The site on this MaoC family dehydratase from Halobacteria posed a problem of mixed chemistry: prolines and aliphatic side chains lay among acids and arginines, so a binder had to cover nonpolar surface while accommodating charges of both signs.

Target sequence: MPRRHTLSRMVDYFEDIEVGVRRELGSYRMSDDEIKEFAEQYDPLPIHTDAELASRSRHEGVIASGFHTFAATNRIVTENFKSNLAVIAGLGIDDLRWYNPVRPEDTLTAEMEVLEKRTSESDPNRGIFRLDVTASNQDGDDVISFVDTGMVEVRETP

Starting minibinder, 93 residues: GLEDLNAAELQALLRELWQEAWQFSLRMIKVRQKIRKAEKRMKEEGDNSPATRAELARLQKKLKKLSKKHHKVLAVYDKVDEEFKRAEARERQ

Computed backbone of the complex, before any changes:
């Protein structure tokens, strides 16, 4: 007999979100090719795109764009928390900070805690959640943190 | 010569060389993007026409020329950087 409670639940709602539990979500490797491609399109500073110039910078090599680090961290949150949740929209990002550079082939590991949840004052069929998100590299150094506010459907109208 | 410049003057020259190399890097980025677009048409749309092949060859040749200019600027940058380090050491007394 399969113990597949999660398999019988196709979608999680506001009511299913647990506040106050910090957990590791997963990891993502920042490949050299991805760093170059992202930065050439979105943030073409030579420290992100040009190995020759970057090697001559104070970073002594290519580092990822901070915006790429944010997007990659968001991907981990999306795949490991939001993917089964009836998400309506993102509402905002607060307190975004970068701490240490991300280098080619670094592995980012994200941790998350749901700080709070509440029903929307303007629409009781919708809930609001706030996530505290951090990511660290394979050496345990923090690279990014932020608070992610989103909107989710309520399963049962209060 | 470079040995006649003080550390501040050499640092200013390094900034100028950095900017020049960065401009070549930006031009190379634009050419690489066009190359990827042409390669995507060949792979996903089956466009293996002589015109598309000629376009790709032209872009690859342009990228090679830009890369040579970029390397030439960096070679000068490295020489200036070596003199900057020597000037910095002399001025640290």
């Amino acid at each position: 007999m399969p113990r597949r409670h999660t398999l019988s639940r196709m979608v999680d709602y506001f009511e299913d979100i647990e506040v106050g539990v910090r957990r590791e979500l997963g990891s993502y490797r920042m490949s050299d090719d991805e760093i170059k491609e992202f930065a050439e399109q979105y943030d073409p500073l030579p420290i992100h795109t040009d190995a020759e110039l970057a090697s001559r910078s104070r970073h002594e090599g290519v580092i990822a764009s901070g915006f790429h680090t944010f997007a990659a961290t968001n991907r981990i949150v999306t795949e490991n928390f939001k993917s089964n949740l009836a998400v309506i929209a993102g509402l905002g990002i607060d307190d975004l900070r970068w701490y240490n550079p991300v280098r080619p082939e670094d592995t980012l590991t994200a941790e998350m805690e749901v700080l709070e949840k509440r029903t929307s004052e303007s629409d009781p069929n919708r809930g609001i959640f706030r996530l505290d998100v951090t990511a660290s590299n394979q050496d345990g150094d923090d690279v990014i943190s932020f608070v992610d506010t989103g909107m989710v459907e309520v399963r049962e109208t209060p | 010569g470079l040995e006649d410049l003080n550390a501040a003057e050499l640092q200013a020259l390094l900034r100028e060389l950095w900017q020049e190399a960065w401009q070549f890097s930006l031009r190379m980025i634009k050419v690489r993007q066009k190359i990827r677009k042409a390669e995507k048409r060949m792979k996903e749309e089956g466009d293996n026409s002589p015109a598309t092949r000629a376009e790709l060859a032209r872009l690859q040749k342009k990228l090679k020329k830009l890369s040579k200019k970029h390397h030439k600027v960096l070679a000068v940058y490295d020489k200036v950087d070596e003199e900057f380090k020597r000037a910095e050491a002399r001025e640290r007394q």

All structures and binding outcomes here were predicted by computation, and none was measured. Below, target residues are labelled as such, and all others belong to the binder, which met the site with two helices.

Trial 1 combined I29T, R32P and Y77Q. On helix 1, Ile29 had touched target Glu40 and Thr49, and Arg32 had paired with that glutamate; on helix 2, Tyr77 had rested against target Arg56. The variant ranked far lower than the start and could not be placed reliably. Proline probably disturbed the helix, though lost packing may have contributed.

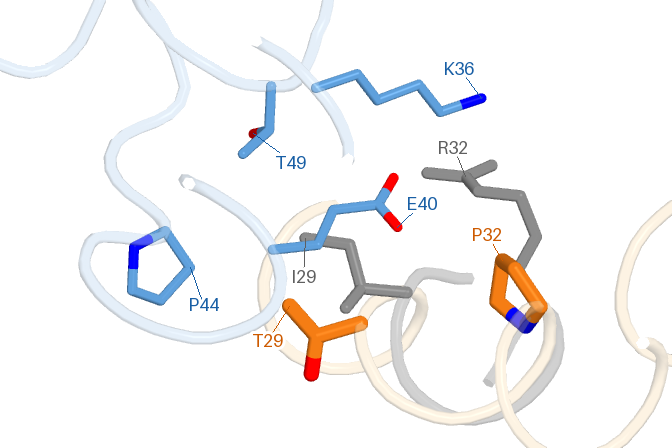
I29T and R32P overlaid on the earlier pose near target Glu40 and Thr49, with old side chains gray, new ones orange and target residues blue. Throughout, dashed lines are the polar contacts of just the one model drawn; the text goes by what most predictions agree on, which may be fewer bonds.

Trial 2 made R32L, R36P and H70I. Both arginines had formed salt bridges with target Glu40, and His70 had hydrogen-bonded to target Asp50. Predicted affinity was much lower, with no dependable binding mode. Removing these polar links and putting proline in a helix were both plausible causes.

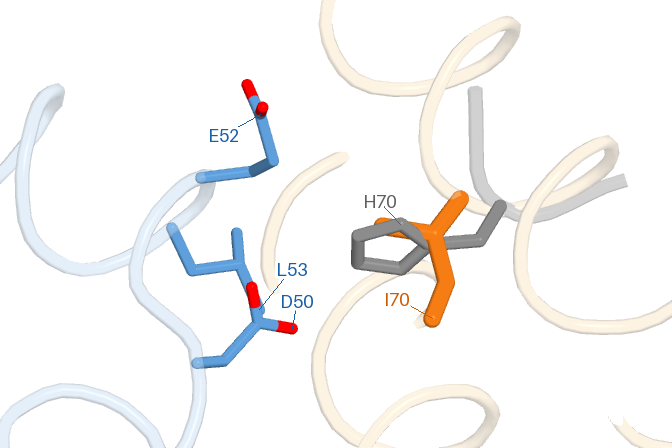
H70I overlaid on the earlier pose near target Asp50 and Glu52.

Trial 3 paired W22V with Q33Y. Trp22 had hydrogen-bonded to the backbone of target Pro44 and covered target Leu45 and Pro46, while Gln33 only grazed the site. The ranking was essentially unchanged, and neither substitution was kept. Val22 reached only target Pro46, Tyr33 found no lasting partner, and Trp18 and Ala21 lost some packing. The contacts did not explain this tolerance.

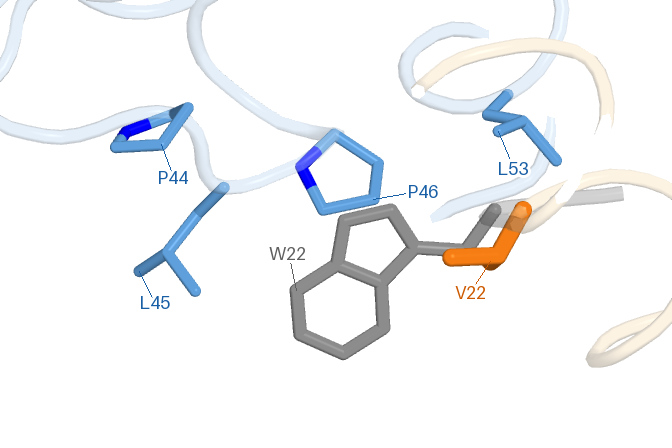
W22V beside target Pro44, Leu45 and Pro46.

Trial 4 introduced R36Q, Y77I and D78N. Arg36 had paired with target Glu40, while Tyr77 lay against target Arg56 and Asp78 formed a salt bridge to it. The calculation disfavored the set and left its placement uncertain, perhaps because neutral amides replaced complementary charges.

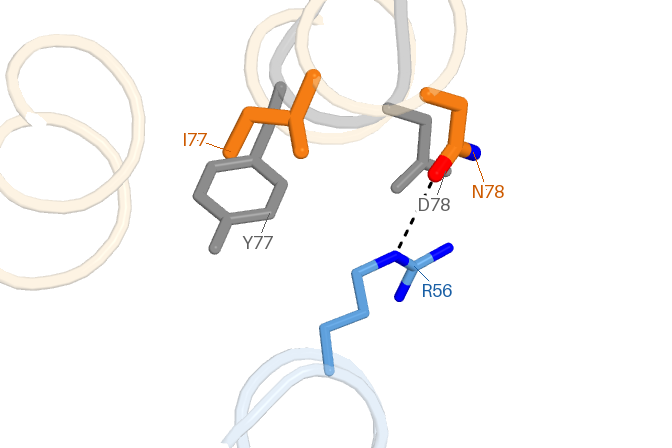
D78N and Y77I beside target Arg56.

Trial 5 made W18F alone, where the helix 1 tryptophan had touched target Pro46, Leu53 and Ser57. Predicted affinity was higher, and the variant became the current lead. Phe18 retained target Leu53 and Ser57, while Trp22 gave up its hydrogen bond and gained packing with target Ile47 and Leu53. The smaller ring apparently let its neighbor settle onto the nonpolar patch.

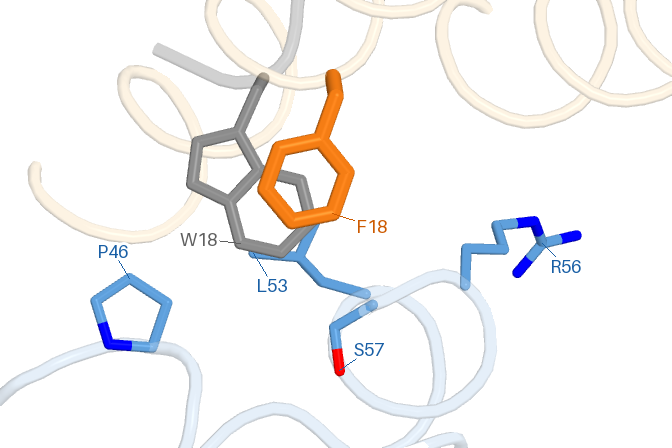
W18F among target Pro46, Leu53 and Ser57.

Trial 6 combined F18N, Q33F and R36L. Phe18 had contacted target Leu53 and Ser57, while Gln33 bonded to the backbone of target Glu40 and Arg36 to its carboxylate. The variant ranked far below the current lead and lacked a credible docked structure. Asparagine was probably too small and polar to replace the ring, though its effect was not isolated.

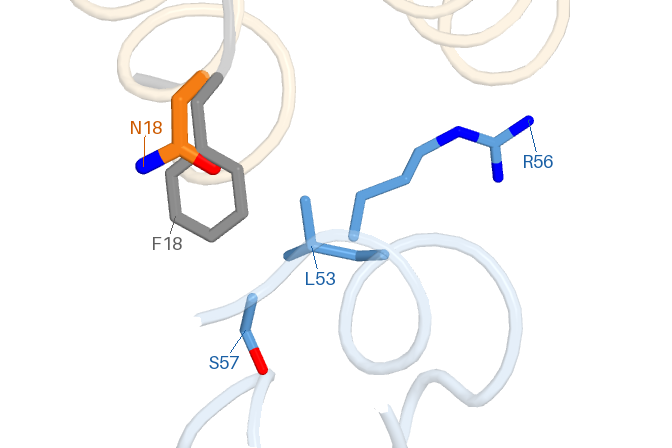
F18N overlaid on the earlier pose near target Leu53 and Ser57.

Trial 7 made S25A and H70Y. Both old residues had hydrogen-bonded to target Asp50, and Ser25 also touched target Pro46. Predicted affinity stayed about level, so the current lead stood. Ala25 kept the proline contact, and Tyr70 bonded to target Asp50 and the backbone of target Leu53. Losing the serine's bond and the Arg32 salt bridge may have offset any gain.

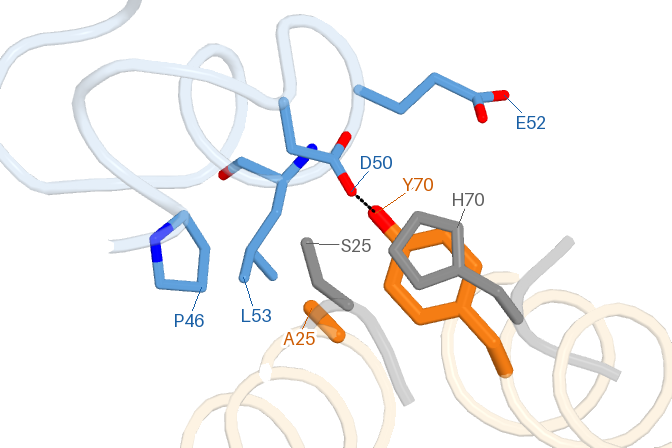
S25A and H70Y near target Pro46, Asp50 and Leu53.

Trial 8 tested R32P alone, replacing a salt-bridge partner of target Glu40. It was computed to be unfavorable. Pro32 made no persistent contact and, lacking an amide hydrogen, probably weakened helix 1. Since the bridge had vanished in trial 7 without net cost, backbone strain seemed the likelier cause.

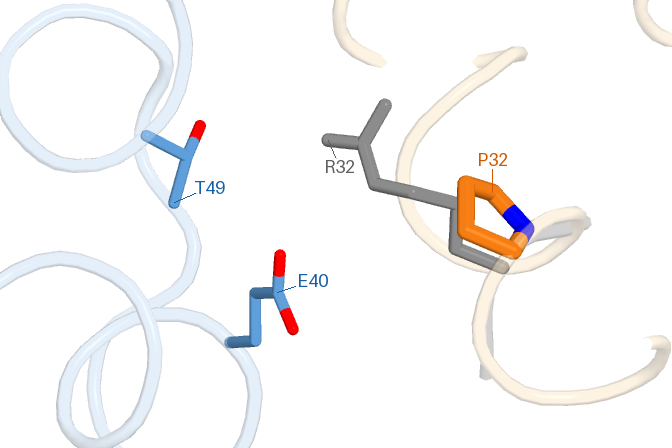
R32P near target Glu40 and Thr49.

Trial 9 introduced S25N, L26V and I29N. All the old residues had touched target Pro46, with Ser25 also bonding to target Asp50 and Ile29 reaching target Pro44. The set was strongly disfavored by the calculation, and no clear pose emerged. Polar amides were presumably poor partners for the proline rings.

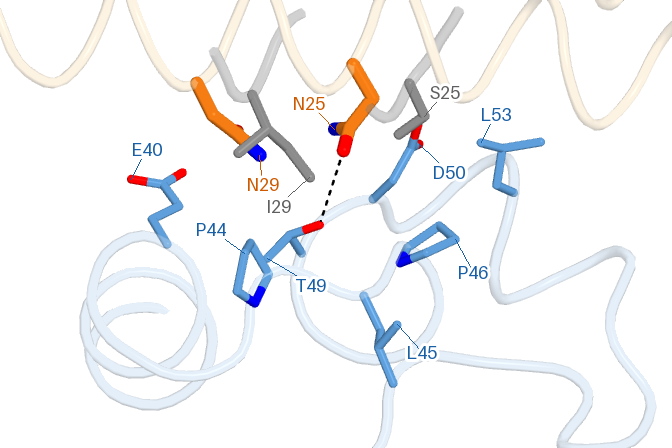
S25N and I29N near target Pro44, Pro46 and Asp50.

Trial 10 combined L26T, H70Y and Y77W, at positions that had contacted target Pro46, Asp50 and Arg56, respectively. The modelled interface improved, and all three were carried forward. Thr26 only brushed the proline, Tyr70 repeated its trial 7 hydrogen bonds, and Trp77 and Phe18 lay against target Arg56, while the Arg32 bridge disappeared. A broad indole suits arginine's flat guanidinium group, but no single substitution could be credited.

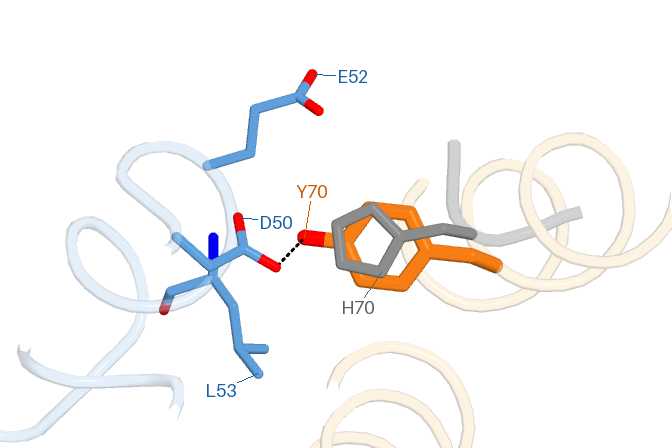
H70Y beside target Asp50, Glu52 and Leu53.

Trial 11 paired R15D with S25A. Arg15, on helix 1, had lacked a stable partner, whereas Ser25 contacted target Pro46 and Asp50. The variant ranked higher and became the current lead. Asp15 formed a salt bridge with target Arg58, Ala25 stayed against the proline, and Tyr70 gained packing with target Leu53. The charge reversal plausibly turned repulsion into attraction, and alanine may also have steadied the helix.

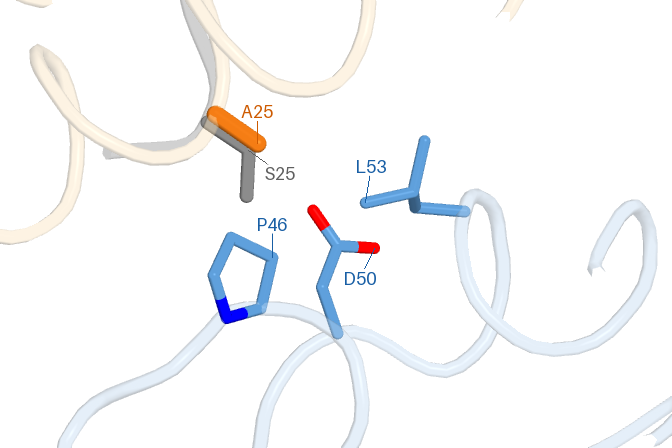
S25A near target Pro46, Asp50 and Leu53.

Trial 12 made Q33Y, W77Y and E82A. Gln33 had skimmed target Glu40 and Pro44, Trp77 had covered target Arg56, and Glu82 had no regular contact. Predicted affinity was lower. Tyr77 still met the arginine, while Tyr33 and Ala82 made little or no contact. The smaller ring at 77 may have covered it less well, although the contacts did not settle the cause.

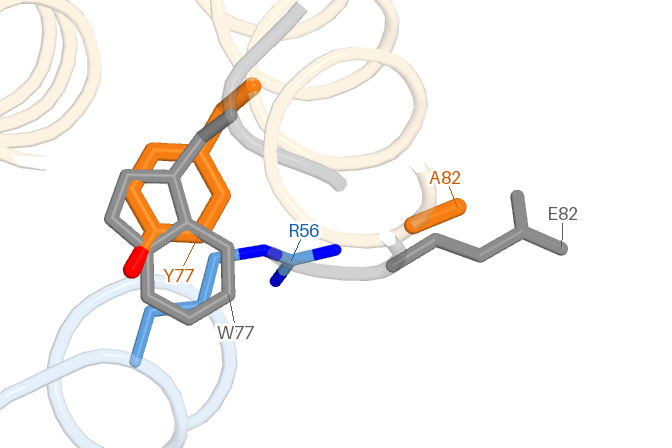
W77Y and E82A with target Arg56.

Trial 13 combined D15R and Q33Y, replacing the partner of target Arg58 and the peripheral glutamine. This variant ranked lower. Arg15 made no lasting contact, and Tyr33 scarcely reached target Glu40. The broken salt bridge was the likeliest reason, though a cost from Tyr33 could not be excluded.

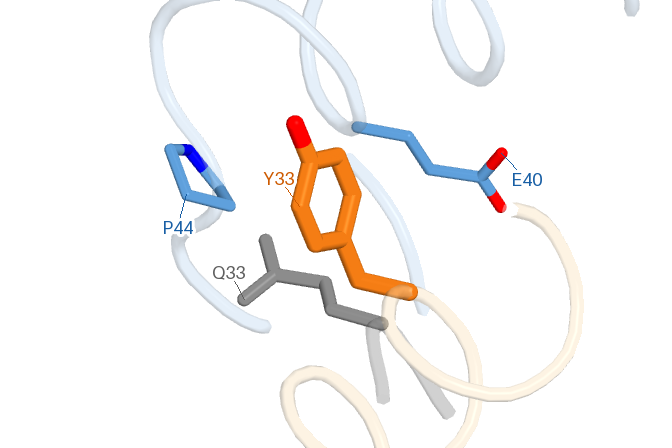
Q33Y near target Glu40 and Pro44.

Trial 14 tested I29A, where isoleucine had spanned target Pro44 and Pro46. The modelled interface deteriorated. Ala29 held neither contact, suggesting that this position needed enough nonpolar bulk to reach the rings.

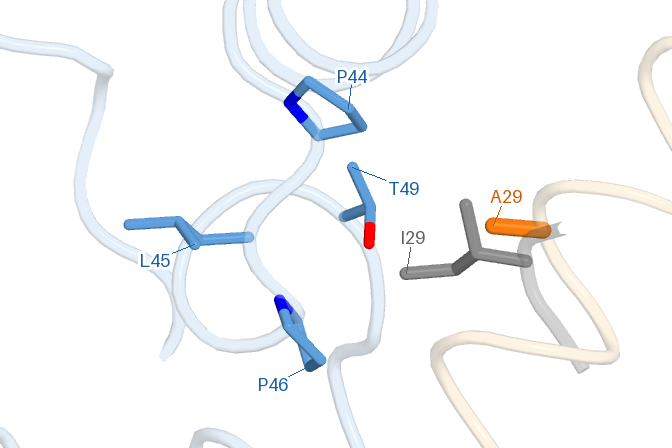
I29A near target Pro44 and Pro46.

Trial 15 introduced Y70S, L74E and W77Y on helix 2. Tyr70 had bonded to target Asp50 and Leu53, while Leu74 and Trp77 lay against target Arg56. Predicted affinity was far lower. Ser70 lost its hold, and Tyr77 stayed on the arginine. Glu74 formed a salt bridge to that arginine but sat close to target Asp50 and Glu52. Repulsion and the missing tyrosine probably outweighed both this bridge and renewed bonds to target Glu40.

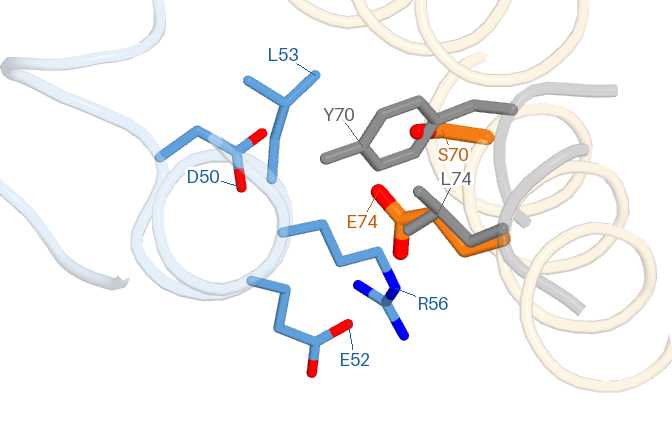
L74E and Y70S among target Asp50, Glu52, Leu53 and Arg56.

Trial 16 made W22F, H71Y and L74D. Trp22 had covered target Leu45, Pro46, Ile47 and Leu53, His71 had hydrogen-bonded to target Glu52, and Leu74 had touched target Arg56. The combination was computed to be highly unfavorable, with no trustworthy pose. An acid at 74 was again suspect, as were reduced packing at 22 and loss of the histidine.

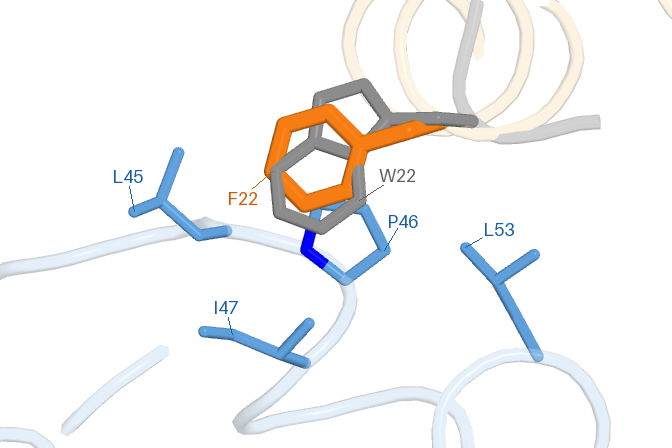
W22F beside target Leu45, Pro46, Ile47 and Leu53.

Trial 17 paired F18N with D78Q. Phe18 had rested on target Leu53, Arg56 and Ser57, and Asp78 had paired with the same arginine. The variant ranked much lower, and its position on the target was unresolved. It probably deprived that arginine of both aromatic cover and a countercharge.

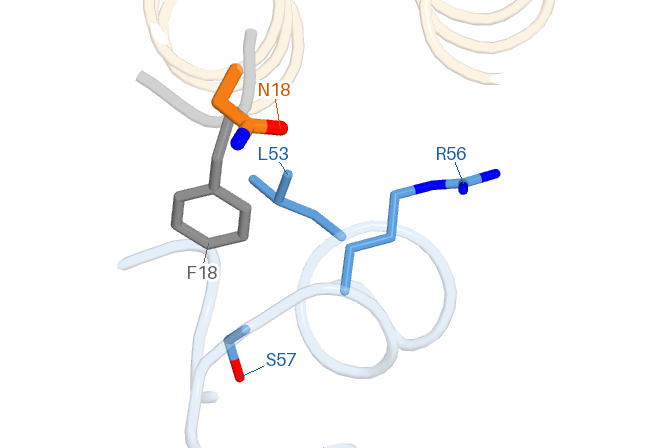
F18N near target Leu53, Arg56 and Ser57.

Trial 18 combined L74E and D78Y, replacing a packing partner and a charge partner of target Arg56. The calculation heavily disfavored the pair and gave no reliable complex. Moving the acid from 78 to 74 likely brought it too near the target's own carboxylates.

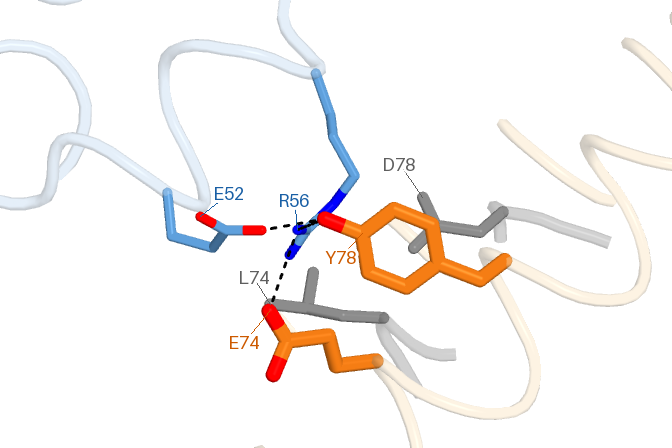
L74E and D78Y near target Glu52 and Arg56.

The best design was that of trial 11, carrying R15D, W18F, S25A, L26T, H70Y and Y77W. It ranked far higher than the start, and its interface was predicted with confidence.

Final sequence: GLEDLNAAELQALLDELFQEAWQFATRMIKVRQKIRKAEKRMKEEGDNSPATRAELARLQKKLKKLSKKYHKVLAVWDKVDEEFKRAEARERQ

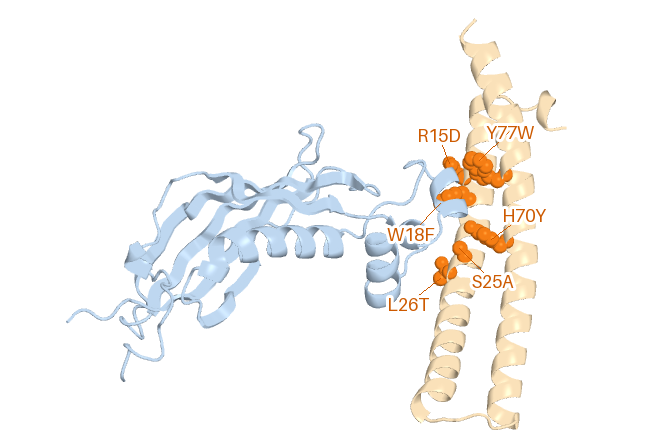
The whole final complex, with the target pale blue, the binder pale orange and side chains that differ from the start as orange spheres.

On helix 1, the predictions favored a nonpolar face: phenylalanine over tryptophan at 18 against target Leu53, and a sizeable aliphatic residue at 29 across target Pro44 and Pro46, the two preferences backed by single substitutions. Between them lay a small residue at 25 and Trp22, although valine at 22 was tolerated in the starting background. An acid at 15 complemented target Arg58.

On helix 2, the favored design offered hydrogen bonds from Tyr70 and His71 to target Asp50 and Glu52, and surrounded target Arg56 with leucine at 74, a large aromatic at 77 and an acid at 78. The Arg32 salt bridge appeared dispensable. The calculation disfavored variants with proline in helix 1, polar residues at 18 or 29, no charge at 78, or an acid at 74, where a new salt bridge came with like charges close by.